# Redesigning a minibinder against a GNAT family acetyltransferase

The target was a GNAT family N-acetyltransferase from Micrococcales, possibly a single domain of a longer protein. The site considered here combined a loop near its N-terminus with neighbouring helices, and presented both hydrophobic and charged side chains.

Target sequence: MRTLVLPDAIHHSSWLECAAEFDGAHRDGAGGEDWSLADLKDPAAFRAFVAELLAAALPETVQKPGYVPCTYLWITDGQAVVGSLAIRHELNDFLFNEGGHIGYSVRPSARRRGHAARALKEAVPIARALKISPLLLTCDEDNPGSRATIEKNGGVLEDVRNGKRRYWIPTE

Starting minibinder, 79 residues: DRRRSRRDRLRERVEGLKIRIFRLKSKGGGFEYDFSDDDLEILEEFLENTDDVGEIFGTDESFLEVFEKFMQALEEFFQ

All structures and effects on binding described here came from a computational model, not from laboratory measurement. Each mutant was built from the best design so far, called the incumbent, and compared with it. The first incumbent was the starting minibinder, which the model could not place reliably on the target.

## 1. D38A/D39I

With D38A/D39I, the binder was predicted to hold the target less firmly. These edits replaced adjacent acidic residues in binder helix 3 with nonpolar ones. Neither design had a dependable placement, so contacts could not explain the decline. Both aspartates were retained.

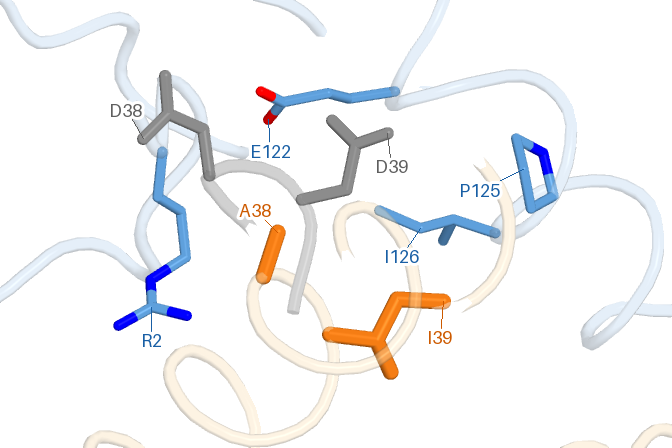
D38A/D39I near target R2, E122, P125 and I126, with the old binder laid onto the new pose, old side chains gray, new ones orange and target residues blue. The close-ups each come from a single predicted structure, whose polar contacts are dashed; the text counts only contacts that most of the models share.

## 2. V53P/F67Y

The V53P/F67Y mutant was modelled as a worse binder than the incumbent. It put a proline in helix 3 and added a hydroxyl to an aromatic ring in helix 4. Proline lacks the backbone NH that helical hydrogen bonding requires, making it a plausible cause, but the edits were not separated and the binding mode remained uncertain. The pair was discarded.

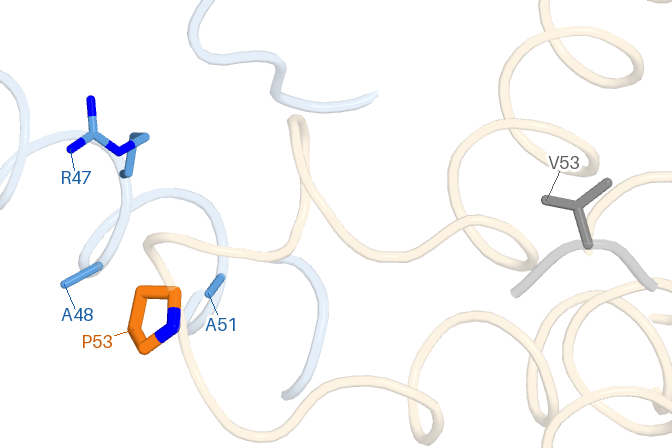
V53P near target R47, A48 and A51, with the old binder laid onto the new pose.

## 3. F46S/E76D

When F46S/E76D was made, predicted binding worsened. Helix 3 exchanged a large hydrophobic ring for a small polar group, and an acidic side chain in helix 4 was shortened. Losing the ring may have removed useful nonpolar surface, although there was no trustworthy complex in which to check this. Neither edit was kept.

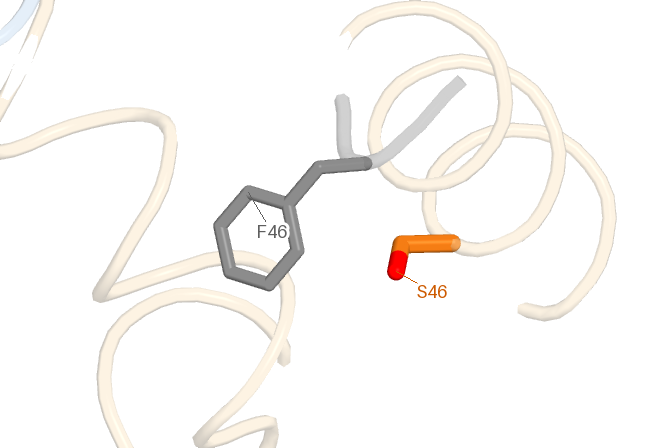
F46S, with the old binder laid onto the new pose and no target residue close enough to be drawn.

## 4. E76K

Were E76K adopted, the target would be held about equally tightly, according to the model. The edit reversed a charge in helix 4, but the lysine formed no persistent contact with the target. The starting design remained the incumbent.

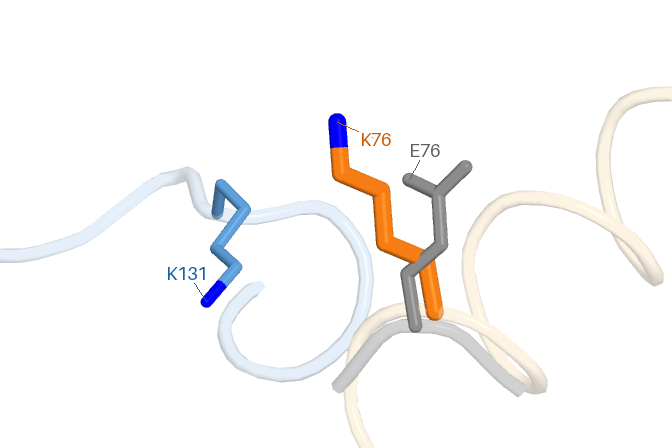
E76K beside target K131.

## 5. D34G

Mutant D34G was classed as affinity-enhancing in the prediction. The edit lay in the binder loop preceding helix 3, and the binder now had a defined position, with G34 just grazing target R128. So light a contact hardly explained the gain. Glycine permits backbone angles that other residues disfavor and may have let the loop settle; removing a negative charge near target E172 could also have helped. D34G became the incumbent.

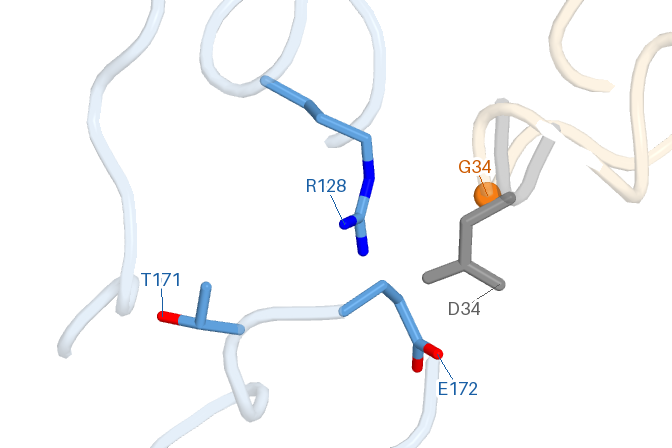
D34G with target R128, T171 and E172.

## 6. I42V/F70V

With I42V/F70V, the binder was predicted to hold the target far less firmly. In the incumbent, I42 in helix 3 rested against target E122 and P125, while F70 in helix 4 lay against target A129 and L130. Both edits shrank hydrophobic side chains, and the mutant lost its defined position. Valine probably filled one or both sites too poorly, and the pair was rejected.

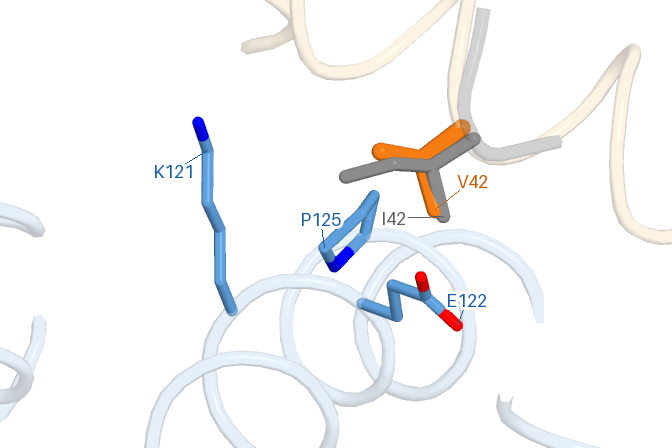
I42V with target K121, E122 and P125.

## 7. E65Y/F70V

The E65Y/F70V mutant was modelled as a much worse binder than the incumbent. Binder E65, in helix 4, had touched target L58 while lying close to the like charge of target E60. Tyrosine removed that charge, yet the model could no longer place the binder reliably, and the edits were dropped. F70V was common to this mutant and the previous one, which suggested that the ring mattered, though it was never changed alone.

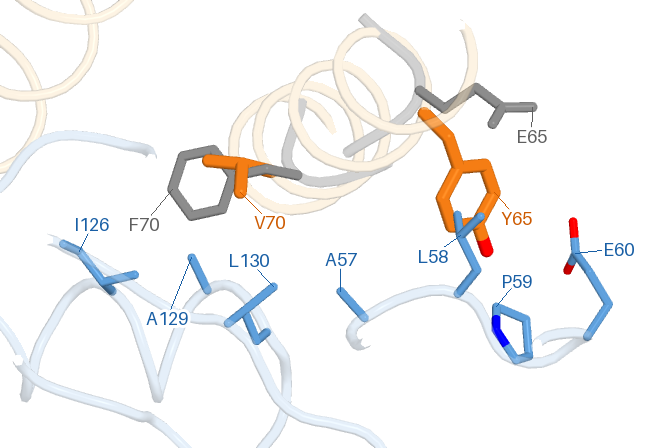
E65Y/F70V with target A57, L58, P59, E60, I126, A129 and L130.

## 8. R3M/F35Y

When R3M/F35Y was made, predicted binding stayed about the same. Position 3, in binder helix 1, had no lasting target contact as either residue. In the binder loop, F35 had lain against target P125, R128 and A129. Tyrosine still leaned on P125 and R128 and added hydrogen bonds to the backbone of P125 and A129. Such bonds replace bonds to water, which may explain why they brought no net benefit. The incumbent stood.

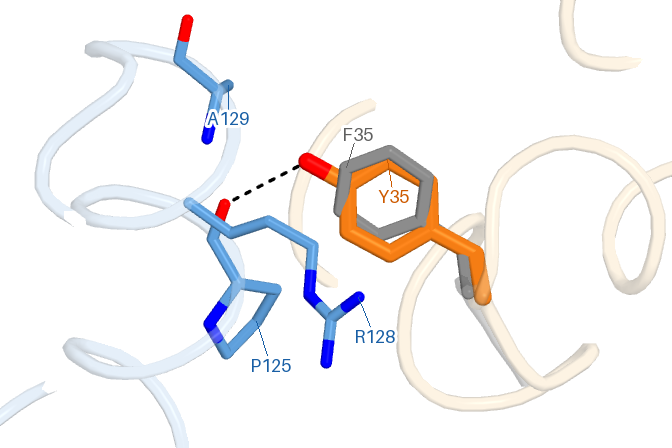
F35Y with target P125, R128 and A129.

## 9. E45S/E76D

Were E45S/E76D adopted, the target would be held about equally tightly in the model. E45, in helix 3, had brushed target M1 and R2, whereas serine brushed only R2. Shortening E76 broke its salt bridge with target K131. Elsewhere, binder G34 gained a backbone hydrogen bond to target R128, and binder F77 moved from R128 to K131.

The salt bridge therefore seemed dispensable, unless these changes compensated for it. The tolerance of E76D here also pointed tentatively to F46S as the liability in mutant 3. Neither edit was carried forward.

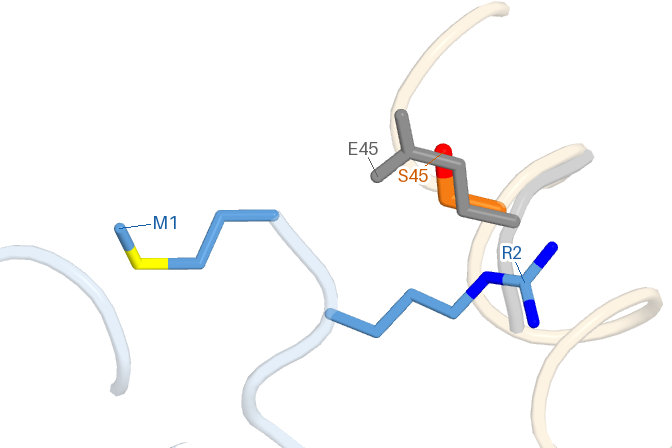
E45S with target M1 and R2.

## 10. V53L/A73S

Mutant V53L/A73S was predicted to be affinity-enhancing. V53, in helix 3, had made no sustained target contact, but the longer leucine just reached target D8. Position 73, in helix 4, grazed target A129 and K131 both before and after. Binder I56 also came to rest on target I10, and the G34 and F77 contacts gained in mutant 9 reappeared.

Leucine's reach and its greater preference for helices offered a possible explanation, but neither edit could be credited alone. Both joined D34G in the incumbent.

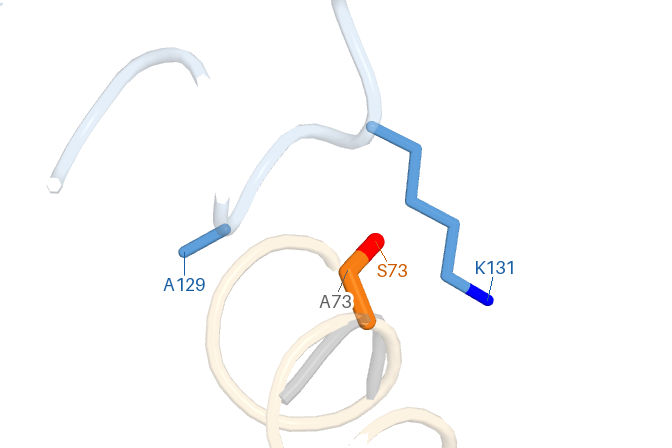
A73S with target A129 and K131.

## 11. K69I/S73I

With K69I/S73I, the binder was predicted to hold the target much less firmly. In helix 4, K69 had lain along target L58 and P59, and S73 had lightly touched target A129 and K131. With both replaced, no reliable binding mode remained. Isoleucine branches close to the backbone, so it may have crowded a space that accepted alanine or serine at 73, or failed to match the flexible reach of lysine at 69. The pair was discarded.

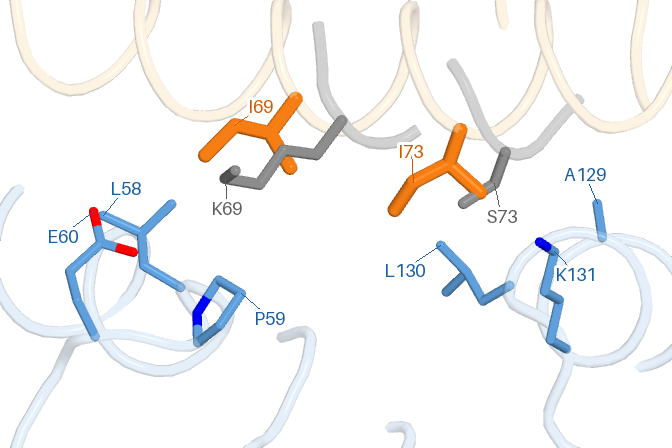
K69I/S73I with target L58, P59, E60, A129, L130 and K131.

## 12. N49Q

The N49Q mutant was modelled as a far better binder than the incumbent. Asparagine, in helix 3, had only skimmed target R2 and V5. Glutamine, longer by one methylene, settled against both and formed a hydrogen bond to the backbone of target L6.

Nearby, binder E45 gained a hydrogen bond to the backbone of target R2, binder I42 reached target K121, and binder F67 replaced F46 against target L6. The extra length apparently brought the amide within range of the target's N-terminal loop and helped seat the helix. N49Q entered the incumbent.

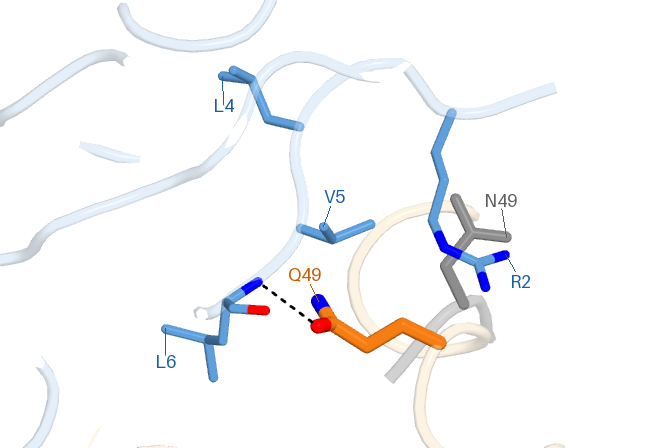
N49Q with target R2, L4, V5 and L6.

## 13. E41D/T50L

When E41D/T50L was made, predicted binding improved. Neither helix 3 position had previously kept a target contact. D41 now grazed target R2, and L50 nestled against target L6.

The binder also shifted on the target. Its F46 regained target L6, I42 traded K121 for I126, L43 traded P125 for A129, and F35 lost A129. A better hydrophobic fit around L6 was a reasonable interpretation, although the paired edits and the movement prevented a firm attribution. Both edits were carried forward.

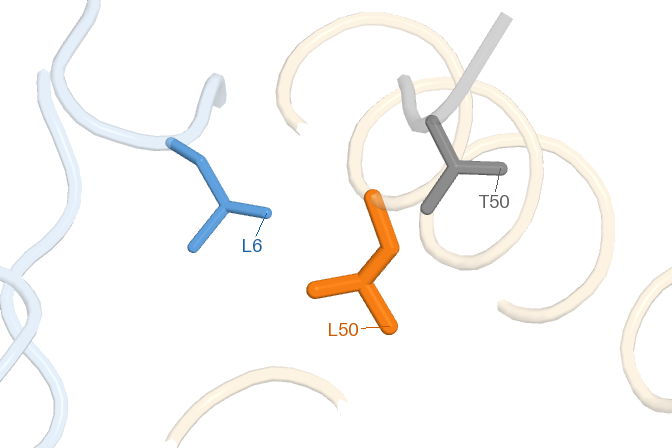
T50L with target L6, the old binder laid onto the new pose.

## 14. F77Y

Were F77Y adopted, the target would be held far more weakly, the model indicated. F77, near the end of helix 4, had lain against target R128 and A129, whereas tyrosine made only glancing contact with R128 and K131. Further along the helix, binder V66 lost target L54, and binder F70 lost target A57 and T71. The added hydroxyl may have been hard to accommodate, displacing the ring and loosening the helix. Phenylalanine was retained.

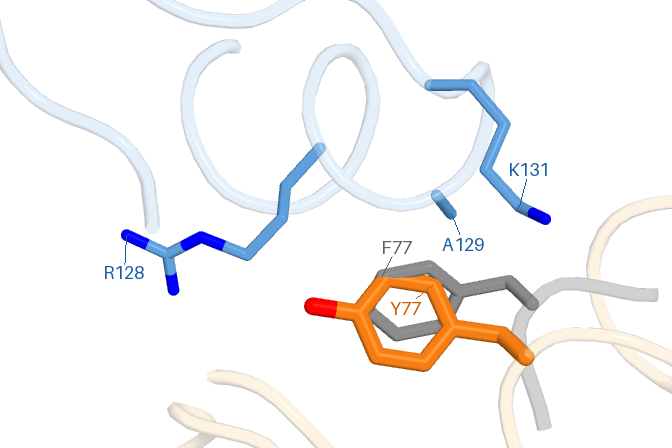
F77Y with target R128, A129 and K131.

## 15. E61A

Mutant E61A was classed as roughly affinity-preserving in the prediction. Neither glutamate nor alanine at this helix 4 position maintained contact with the target, consistent with the lack of effect. The incumbent was unchanged.

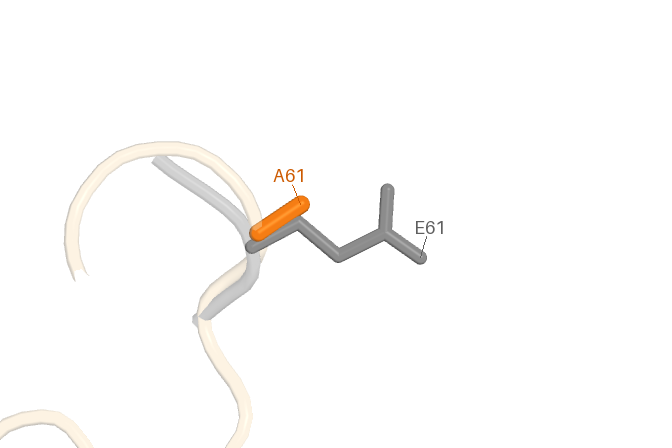
E61A, with no target residue close enough to be drawn.

## The final design

The best design was mutant 13, carrying D34G/E41D/N49Q/T50L/V53L/A73S. It was predicted to bind far better than the starting minibinder, with a confidently modelled interface.

Final sequence: DRRRSRRDRLRERVEGLKIRIFRLKSKGGGFEYGFSDDDLDILEEFLEQLDDLGEIFGTDESFLEVFEKFMQSLEEFFQ

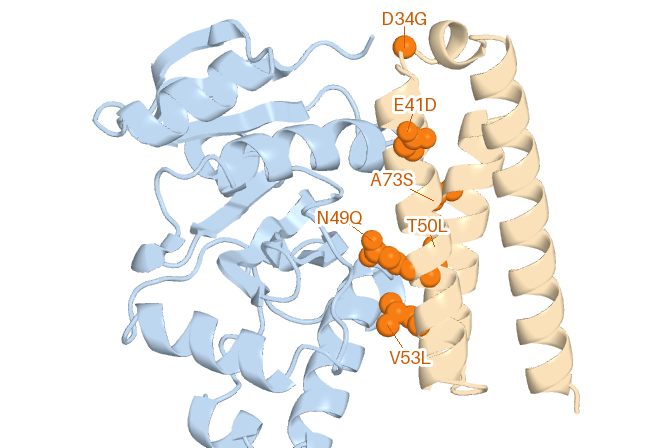
The final complex, with the target pale blue, the binder pale orange and side chains that differ from the start as orange spheres.

## What this target wants from a binder

The predictions favored a largely hydrophobic face built from helices 3 and 4. Binder F35, I42, L43, F46, L74 and F77 covered the target stretch from P125 to A129, while F46, L50 and L53 gathered around target L6. Binder F57, F63, V66 and F70 lay against the target helix bearing L54, with F70 also reaching target T71 and L130. Many of these positions were never varied alone, so their roles were inferred from the modelled complex.

The clearest single-edit preferences were glycine at binder position 34, whose backbone bonded to target R128; glutamine at 49, long enough to bond to the backbone of target L4 and L6; and phenylalanine over tyrosine at 77. Acidic D38 formed salt bridges with target R2 and K121, and E45 with R2, although an earlier design had tolerated serine at 45. Positions 61 and 76 appeared permissive.

Besides F77Y, the predictions argued against shrinking F70, F46 or I42, removing the aspartates at 38 and 39, placing proline at 53, and putting isoleucine at 69 and 73, though all these warnings came from paired edits. Overall, they favored well-fitted nonpolar side chains, a glycine in the loop before helix 3, and an amide that could reach the backbone of the target's N-terminal loop.